# Nanobody changes against a blue copper domain protein

The target is the Blue (type 1) copper domain-containing protein from an Actinomycetes bacterium.

Target sequence: MGATVIKAVPSLRFDAKTYGPVSAGDVTIGYSNEDSVRHTLILAKGDTKVPNFKLVIGKKGDVDSGTVTLEKGEYTLICDVPGHSNMRATLTVE

Starting nanobody, the first working design, numbered sequentially along the chain: EVQLVESGGGLVEAGGSLRLSCVASGLTRLIQVMAWFRQVPGQEREFVSHILILFEKTYYADSVKGRFTISRDNAKNAMYLQMNELKPDDTAVYYCAARLQFSRELPRPSVYDFWGQGTQVTVSS

In silico complex, binder last:
């Protein structure tokens, strides 16, 4: 079982380019807003969105958390707010 | 399947300090929130403080801010409440509580899955 925390930071970025490694299986992901605007967090493996997983943080200081089952591999962390398309990072799952 | 045991309560003079402990056992790795509540007979349980384990982020009721500090020792599966500048109004049974999942309703006692039996704190004037 693994866990990791992602921070949204000014200006429309995650606080790192890479996260993990975390163990495959049930992964707990935390999301913390250090920026001043709303952000989301979804996962993709290649071009395929991981279903039934989305975190939302509204204002500065807000947090969200959830658990998702992930296979071994590399995932893309994405903020899907329109206009935030360059807000991306990598999560390694082993 | 989570058990919580509080300790550290007692009698203390106003202005004094006391440190409460809560030790968790069982499926403790699944706990995402730990909290302190307090209760005076005939009243509802009152939120005191909680800690979000994953974020190490702490929250306090206005009545205790600046006087109380919540902390955690991961190795011992223990949570603490350091209570300074105690007042007679702090007299209550203090309860440790835990929740397995994050929630935005954490000041409400009804969202907590597990509770300890309580420890009495009495502050004399």
């Amino acid at each position: 079982m693994g866990a990791t925390v992602i921070k949204a930071v000014p200006s429309l970025r995650f606080d790192a380019k890479t996260y993990g490694p975390v163990s495959a299986g049930d992964v707990t992901i935390g999301y913390s807003n250090e920026d001043s605007v709303r952000h989301t967090l979804i996962l993709a493996k290649g071009d395929t969105k991981v279903p039934n997983f989305k975190l939302v943080i509204g204002k500065k200081g807000d947090v969200d958390s959830g658990t998702v089952t992930l296979e071994k591999g590399e995932y893309t962390l994405i903020c899907d707010v329109p206009g935030h398309s360059n807000m991306r990072a990598t999560l390694t799952v082993e | 399947e989570v058990q919580l045991v509080e300790s550290g309560g007692g009698l203390v003079e106003a202005g004094g300090s006391l440190r409460l402990s809560c030790v968790a056992s069982g499926l403790t790795r699944l706990i995402q929130v730990m909290a302190w509540f307090r209760q005076v007979p005939g009243q509802e349980r009152e939120f005191v403080s909680h800690i979000l384990i994953l974020f190490e982020k702490t929250y306090y009721a206005d009545s205790v801010k600046g006087r109380f500090t919540i902390s955690r020792d991961n190795a011992k599966n223990a949570m603490y409440l350091q209570m300074n500048e105690l007042k007679p109004d702090d007299t209550a049974v203090y309860y440790c509580a835990a929740r397995l999942q994050f929630s935005r309703e954490l000041p409400r006692p009804s969202v907590y899955d597990f509770w300890g039996q309580g420890t009495q704190v009495t502050v004399s004037s």

Every structure and every effect on binding given here comes from a structure prediction model, not from a laboratory measurement.

## Round 1: F to D at position 102, R to K at position 104

By the model's reckoning, the variant with F to D at position 102 and R to K at position 104 is a much weaker binder than the working design, and both changes are dropped. The two residues sit in CDR3. F102 lies against V63, D64 and S65 of the target, while R104 forms a salt bridge with target D62 and hydrogen bonds to the backbone of V56 and V63. With D102 and K104 the model no longer settles on a binding position. A likely reason is that D102 brings negative charge close to the target's own D62 and D64. The round cannot say how much K104 contributes.

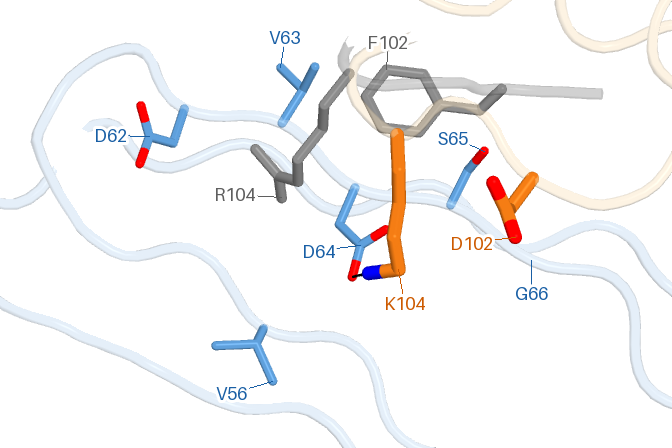
Close-up of F to D at position 102 and R to K at position 104, with the old side chains gray, the new ones orange and target residues V56, D62, V63, D64, S65 and G66 blue. The close-ups each come from a single predicted structure, whose polar contacts are dashed; the text counts only contacts that most of the models share.

## Round 2: K to D at position 57, Y to T at position 59, F to M at position 102

Summary line: K to D at position 57, Y to T at position 59, F to M at position 102, and predicted binding to the target. Direction: steeply downward. The working design stands. K57 in CDR2 hydrogen-bonds to the backbone of target G61, its neighbor Y59 only grazes V63, and F102 covers V63, D64 and S65. In the variant, none of these contacts can be placed with confidence. The charge reversal at position 57 may hurt beside a target stretch that carries D62 and D64, but three changes arrive together and the loss cannot be divided among them.

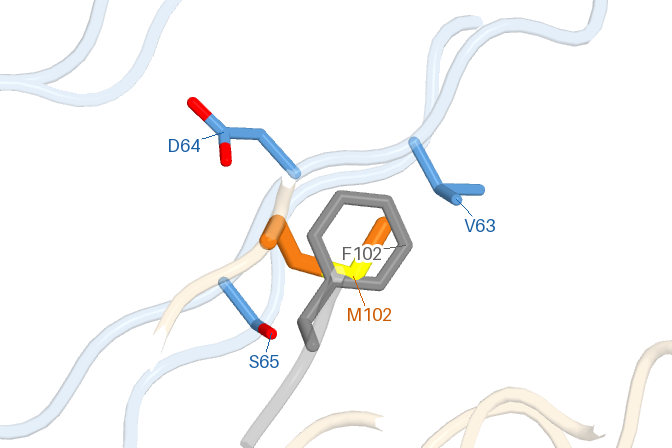
Close-up of F to M at position 102, with target residues V63, D64 and S65.

## Round 3: L to S at position 54, F to A at position 55, F to L at position 102

The variant with L to S at position 54, F to A at position 55 and F to L at position 102 is set against the working design, and its predicted binding to the target is found to be far inferior. It is not kept. In CDR2, L54 rests on target V5, and F55 reaches V5, G30, Y31, S32, V63 and S65. F102 adds its CDR3 contact with V63, D64 and S65. The model finds no dependable placement for the variant. All three changes trim hydrophobic bulk, which probably leaves too little to cover this surface, though no single one can be blamed.

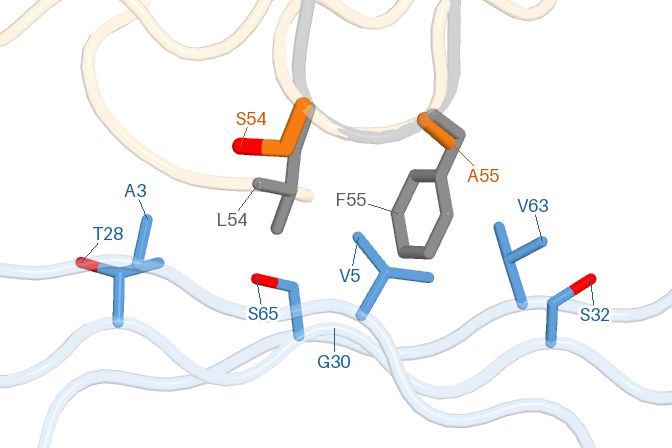
Close-up of F to A at position 55 and L to S at position 54, laid onto the earlier design's pose, with target residues A3, V5, T28, G30, S32, V63 and S65.

## Round 4: F to Y at position 55, F to Y at position 102, R to W at position 104

For predicted binding to the target, F to Y at position 55, F to Y at position 102 and R to W at position 104 are together strongly detrimental, so the working design is unchanged. F55 and F102 are the two aromatic residues lying on the target, and R104 pairs with target D62. The tyrosines keep the rings and add a polar hydroxyl, while W104 has no positive charge to offer D62. That lost charge is a plausible cause, but the predicted pose is too uncertain to separate it from the tyrosine changes.

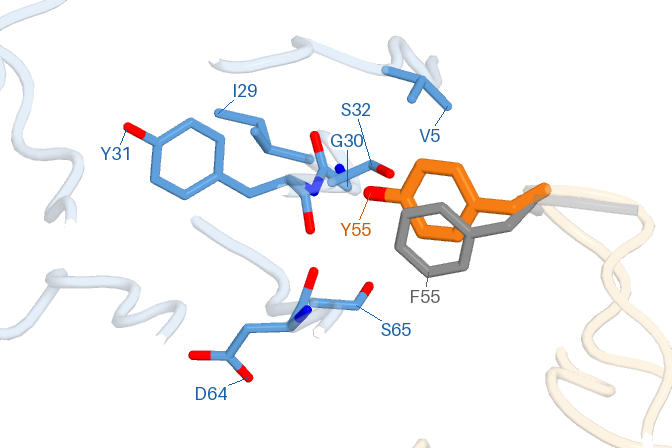
Close-up of F to Y at position 55, laid onto the earlier design's pose, with target residues V5, I29, G30, Y31, S32, D64 and S65.

## Round 5: R to H at position 29, L to I at position 52

Tagged R to H at position 29 and L to I at position 52; the binder is now predicted to bind the target far less readily. Neither change is carried forward. Both residues are marginal in the working design: R29 in CDR1 brushes target M1, and L52 in CDR2 brushes V63. The variant has no reliable pose. Contacts this light do not explain a loss this large, and the two changes are not separated.

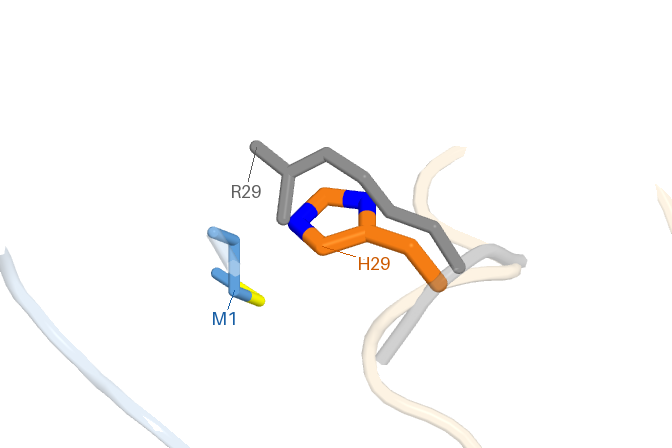
Close-up of R to H at position 29, laid onto the earlier design's pose, with target residue M1.

## Round 6: F to L at position 55, Y to N at position 59

By the model's reckoning, the variant with F to L at position 55 and Y to N at position 59 is a much weaker binder than the working design, which stays in place. F55 has the broadest contact in CDR2, touching target V5, G30, Y31, S32, V63 and S65, whereas Y59 has only a faint contact with V63. Once both are replaced, the model cannot fix the interface. Leucine is hydrophobic but lacks the broad, flat ring of phenylalanine, which may matter here. The change at position 59 could also contribute.

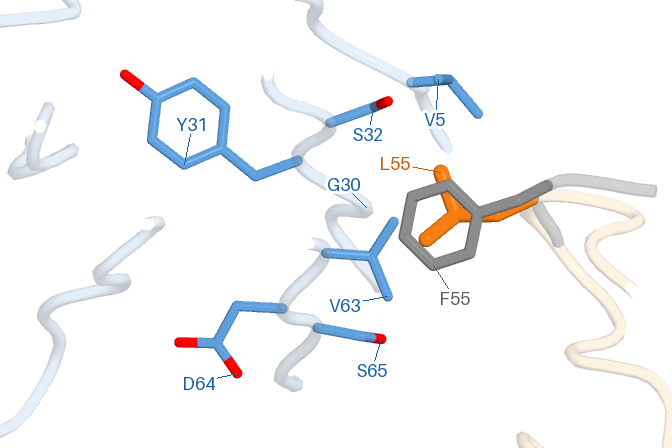
Close-up of F to L at position 55, with target residues V5, G30, Y31, S32, V63, D64 and S65.

## Round 7: F to K at position 55

Summary line: F to K at position 55 and predicted binding to the target. Direction: steeply downward. The change is discarded. It is the only one in this round, so the predicted loss belongs to it. F55 lies across target V5, G30, Y31, S32, V63 and S65, and with K55 the model loses its confident view of how the partners meet. The likely reason is that a charged, flexible chain is a poor substitute for an aromatic ring on a surface that includes V5, Y31 and V63.

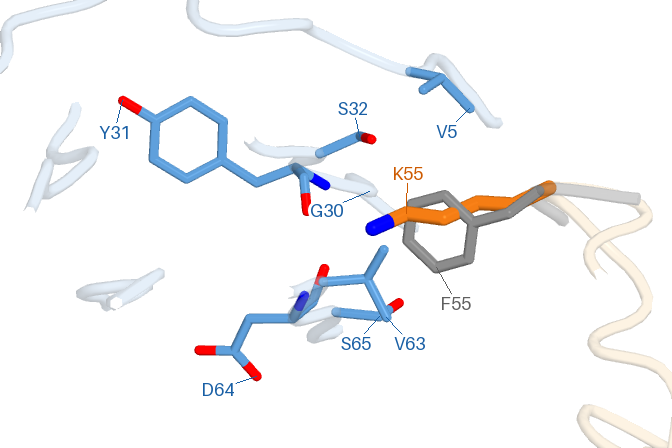
Close-up of F to K at position 55, laid onto the earlier design's pose, with target residues V5, G30, Y31, S32, V63, D64 and S65.

## Round 8: Q to S at position 32, F to S at position 55, F to N at position 102

The variant with Q to S at position 32, F to S at position 55 and F to N at position 102 is set against the working design, and its predicted binding to the target is found to be far inferior. None of it is kept. Q32 in CDR1 lightly touches target T28, S65 and T67, while F55 and F102 supply the aromatic contacts. No trustworthy pose remains. Replacing both rings with small polar side chains probably removes much of the hydrophobic cover, though the share due to each change is unknown.

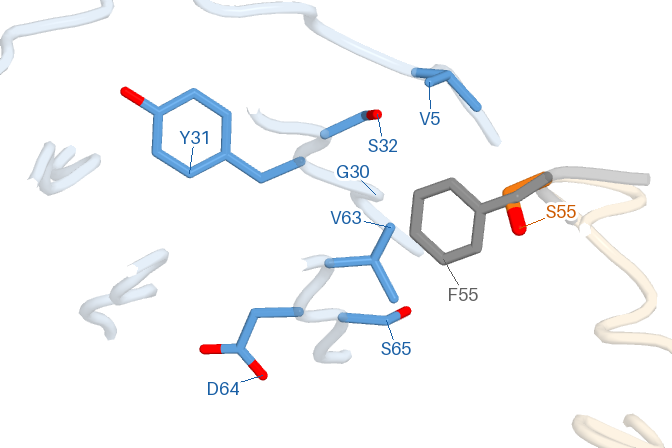
Close-up of F to S at position 55, laid onto the earlier design's pose, with target residues V5, G30, Y31, S32, V63, D64 and S65.

## Round 9: Q to P at position 32, L to V at position 52

For predicted binding to the target, Q to P at position 32 with L to V at position 52 is strongly detrimental, and the working design is retained. Q32 has slight contacts with target T28, S65 and T67, and L52 has one with V63. The variant's interface is left undefined. Proline cannot offer the polar side chain that glutamine presents to these polar residues, and it also stiffens the loop, so it may be the more damaging change. The pair is not tested apart.

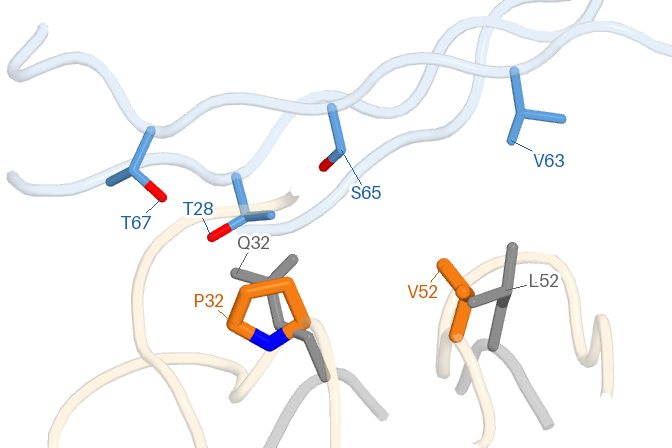
Close-up of Q to P at position 32 and L to V at position 52, with target residues T28, V63, S65 and T67.

## Round 10: L to K at position 30

Tagged L to K at position 30; the binder is now predicted to bind the target more readily. The change is adopted, and K30 becomes part of the working design. Position 30 is in CDR1, where L30 rests on target M1. K30 rests on M1 as well, so the contacts do not explain the predicted gain. They show only that lysine can keep the leucine's place against M1.

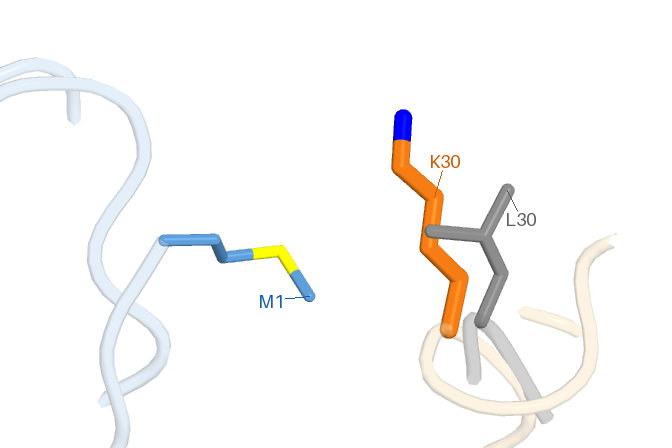
Close-up of L to K at position 30, with target residue M1.

## Round 11: L to V at position 54, F to Y at position 102

By the model's reckoning, the variant with L to V at position 54 and F to Y at position 102 is a weaker binder than the working design, so K30 stays and these two changes do not. V54 leaves target V5 for A3 and S65, and F55 also loses V5. Y102 keeps only D64 of the three residues F102 touched. In CDR1, K30 moves from M1 to T67, and Q32 gains S65 and G66. The reduced hydrophobic contact with V5 and V63 may outweigh those gains, but the round does not show which change is responsible.

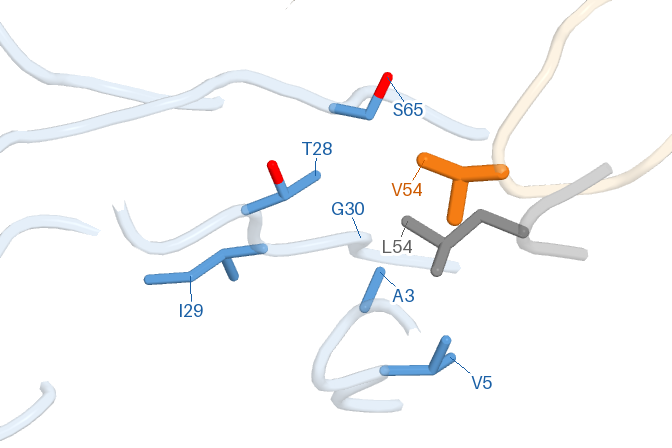
Close-up of L to V at position 54, with target residues A3, V5, T28, I29, G30 and S65.

## Round 12: L to S at position 52, F to M at position 55, F to K at position 102

Summary line: L to S at position 52, F to M at position 55, F to K at position 102, and predicted binding to the target. Direction: steeply downward. The working design is kept. L52 makes slight contact with target V63, F55 spans the surface from V5 to S65, and F102 sits on V63, D64 and S65. The variant gives no clear binding arrangement. Both aromatic rings are gone, which is a reasonable explanation, though the change at position 52 may add to the loss.

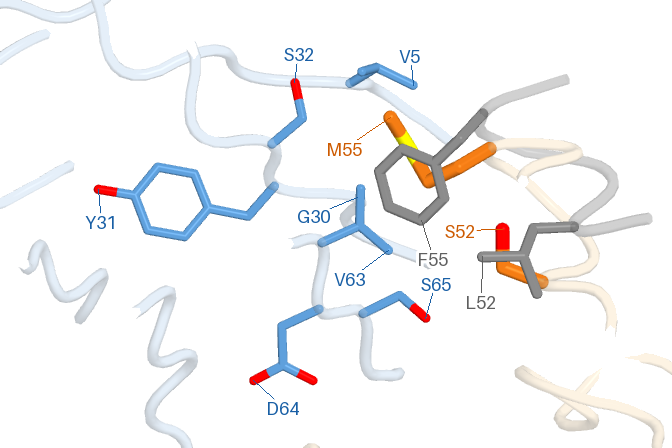
Close-up of F to M at position 55 and L to S at position 52, with target residues V5, G30, Y31, S32, V63, D64 and S65.

## Round 13: R to K at position 29

The variant with R to K at position 29 is set against the working design, and its predicted binding to the target is found to be nearly indistinguishable. R29 is retained. In the working design R29 lies against target M1, and K29 has no lasting contact with the target. Since losing that contact costs almost nothing in the prediction, the R29 side chain probably contributes little here.

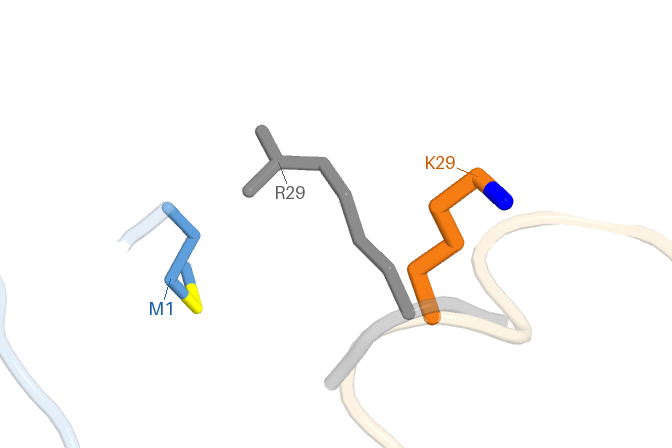
Close-up of R to K at position 29, with target residue M1.

## Round 14: F to L at position 102, R to W at position 104

For predicted binding to the target, F to L at position 102 with R to W at position 104 is strongly detrimental, and both are rejected. F102 covers target V63, D64 and S65. R104 holds D62 through a salt bridge and the backbone of V56 and V63 through hydrogen bonds. The model cannot place the altered CDR3 with any assurance. Tryptophan carries no charge to pair with D62, a likely part of the loss, while the effect of L102 remains unseparated.

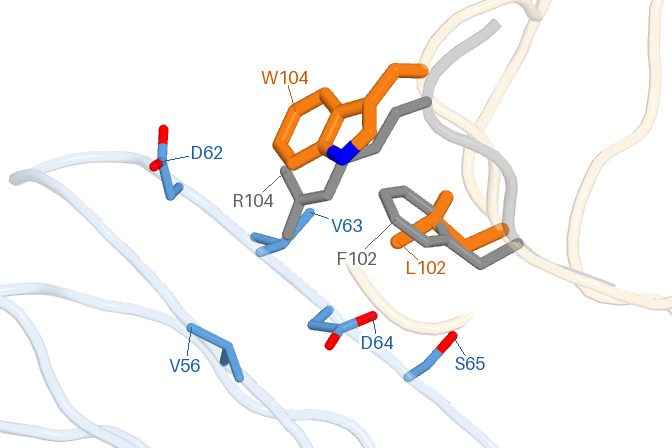
Close-up of F to L at position 102 and R to W at position 104, with target residues V56, D62, V63, D64 and S65.

## Round 15: R to N at position 104

Tagged R to N at position 104; the binder is now predicted to bind the target less readily. R104 stays. This single change removes the salt bridge with target D62 and the hydrogen bonds to the backbone of V56 and V63, leaving N104 with a faint touch on V63. F55 gains D64, but K30 loses M1. Asparagine is shorter and uncharged, so the missing partner for D62 probably accounts for much of the predicted loss.

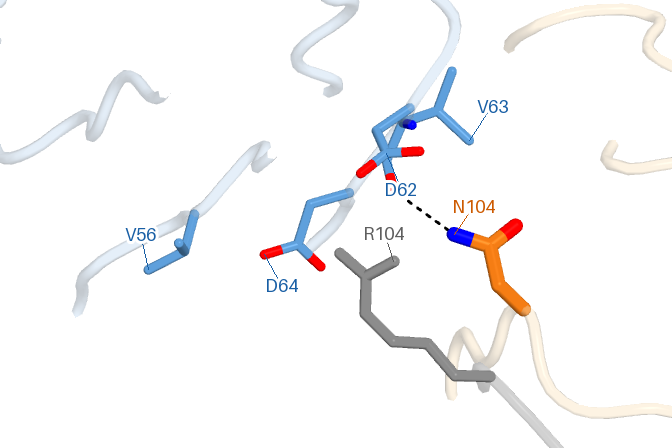
Close-up of R to N at position 104, with target residues V56, D62, V63 and D64.

## Round 16: R to S at position 29, L to V at position 54, R to K at position 99

By the model's reckoning, the variant with R to S at position 29, L to V at position 54 and R to K at position 99 is a stronger binder than the working design. All three changes are carried forward. S29 contacts target M1 and D26, hydrogen-bonds to D26, and uses its own backbone to hydrogen-bond with T28 and T67. V54 moves from V5 to T28. Q32 gains S65 and a hydrogen bond to the backbone of G66, and K30 trades M1 for T67. F55 loses S32, and K57 loses its hydrogen bond to G61. Position 99, in CDR3, has no steady target contact before or after. The new polar contacts in CDR1 may explain the gain, but credit cannot be assigned to any one change.

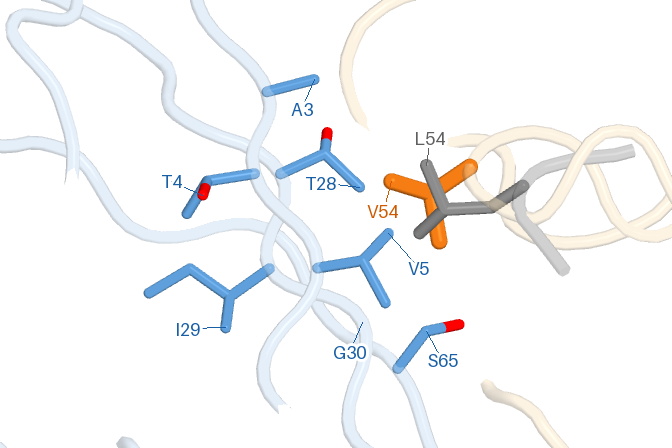
Close-up of L to V at position 54, with target residues A3, T4, V5, T28, I29, G30 and S65.

## Round 17: S to R at position 29, V to N at position 54, F to M at position 55

Summary line: S to R at position 29, V to N at position 54, F to M at position 55, and predicted binding to the target. Direction: steeply downward. The working design keeps S29, V54 and F55. S29 holds target D26, T28 and T67 by hydrogen bonds, V54 rests on T28, and F55 covers V5, G30, Y31, V63 and D64. The model cannot say where the replacements lie. Loss of the aromatic ring at position 55 is a likely contributor, with the other two changes possibly adding to it.

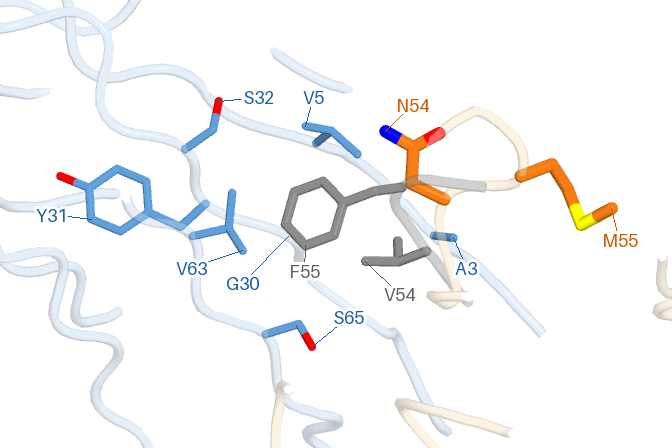
Close-up of F to M at position 55 and V to N at position 54, laid onto the earlier design's pose, with target residues A3, V5, G30, Y31, S32, V63 and S65.

## Round 18: F to Y at position 102

The variant with F to Y at position 102 is set against the working design, and its predicted binding to the target is found to be far inferior. F102 is kept. Y102 still lies on target V63 and D64, just as F102 does. Elsewhere, V54 exchanges T28 for A3 and S65, and S29 loses its packing against D26. These modest shifts do not explain so large a predicted loss.

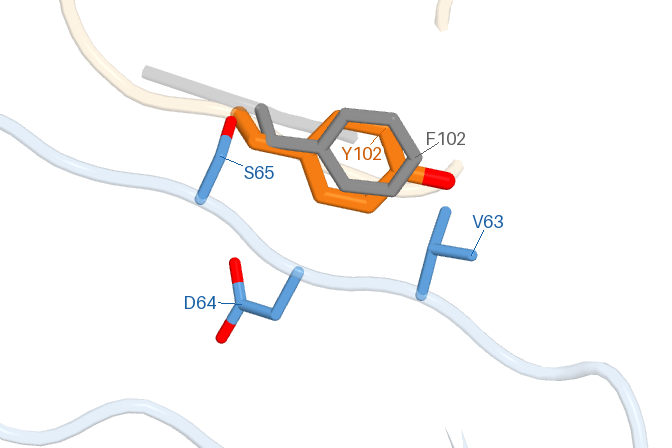
Close-up of F to Y at position 102, with target residues V63, D64 and S65.

## Round 19: F to Y at position 102, P to R at position 107

For predicted binding to the target, F to Y at position 102 with P to R at position 107 is beneficial, and both changes enter the working design. Y102 keeps the contacts with target V63 and D64, and V54 gains G30. Position 107, also in CDR3, has no steady target contact as either proline or arginine. Round 18 has Y102 without R107, so the comparison points to R107 as what makes Y102 acceptable in the prediction. The contacts do not show how.

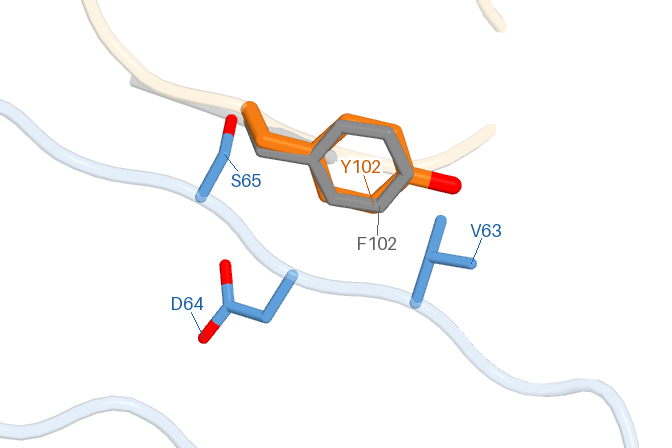
Close-up of F to Y at position 102, with target residues V63, D64 and S65.

## The best design

The design from round 19 is the best of the series, and its predicted binding is far stronger than that of the starting nanobody. It carries S29, K30, V54, K99, Y102 and R107.

Final sequence: EVQLVESGGGLVEAGGSLRLSCVASGLTSKIQVMAWFRQVPGQEREFVSHILIVFEKTYYADSVKGRFTISRDNAKNAMYLQMNELKPDDTAVYYCAAKLQYSRELRRPSVYDFWGQGTQVTVSS

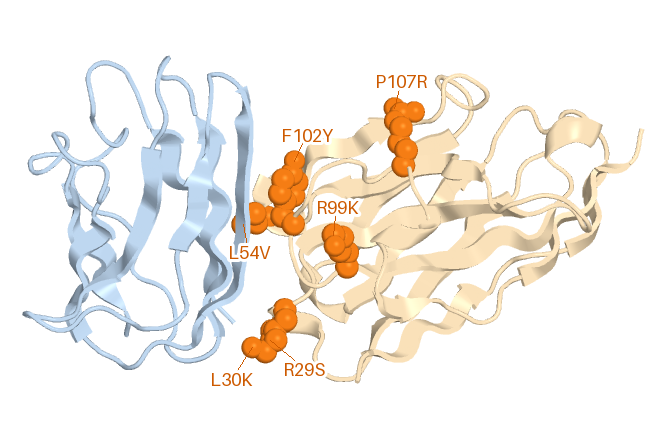
The whole final complex, with the target pale blue, the binder pale orange and the side chains that differ from the start shown as orange spheres.

## What this target wants from a binder

The predictions favor an aromatic, hydrophobic center flanked by polar and charged contacts. Position 55 is the clearest case. Phenylalanine lies across target V5, G30, Y31, V63 and D64, and every replacement tried comes with a large predicted loss. Only lysine is tested alone, so the evidence against Y, L, M, A and S is less direct.

Position 102 also favors an aromatic residue, over V63 and D64. Phenylalanine serves well, while tyrosine is predicted to work only alongside R107. D, N, K, M and L all appear in failed combinations, never alone.

Position 104 calls for arginine, whose positive charge pairs with target D62. Asparagine alone weakens the predicted binding, and the variants with tryptophan or lysine fare much worse, though always with other changes present.

In CDR1, the predictions favor lysine over leucine at position 30. Serine at position 29 and glutamine at position 32 suit the polar group formed by D26, T28, S65, G66 and T67, although serine's benefit is not isolated. At position 54, a small hydrophobic valine is compatible with the best design, but its own effect is unresolved.

The predictions advise against removing the ring at position 55, losing the positive charge at position 104, or adding negative charge near D62 and D64. They also suggest caution at positions 52 and 59, where every change tried accompanies a large predicted loss but none is tested alone.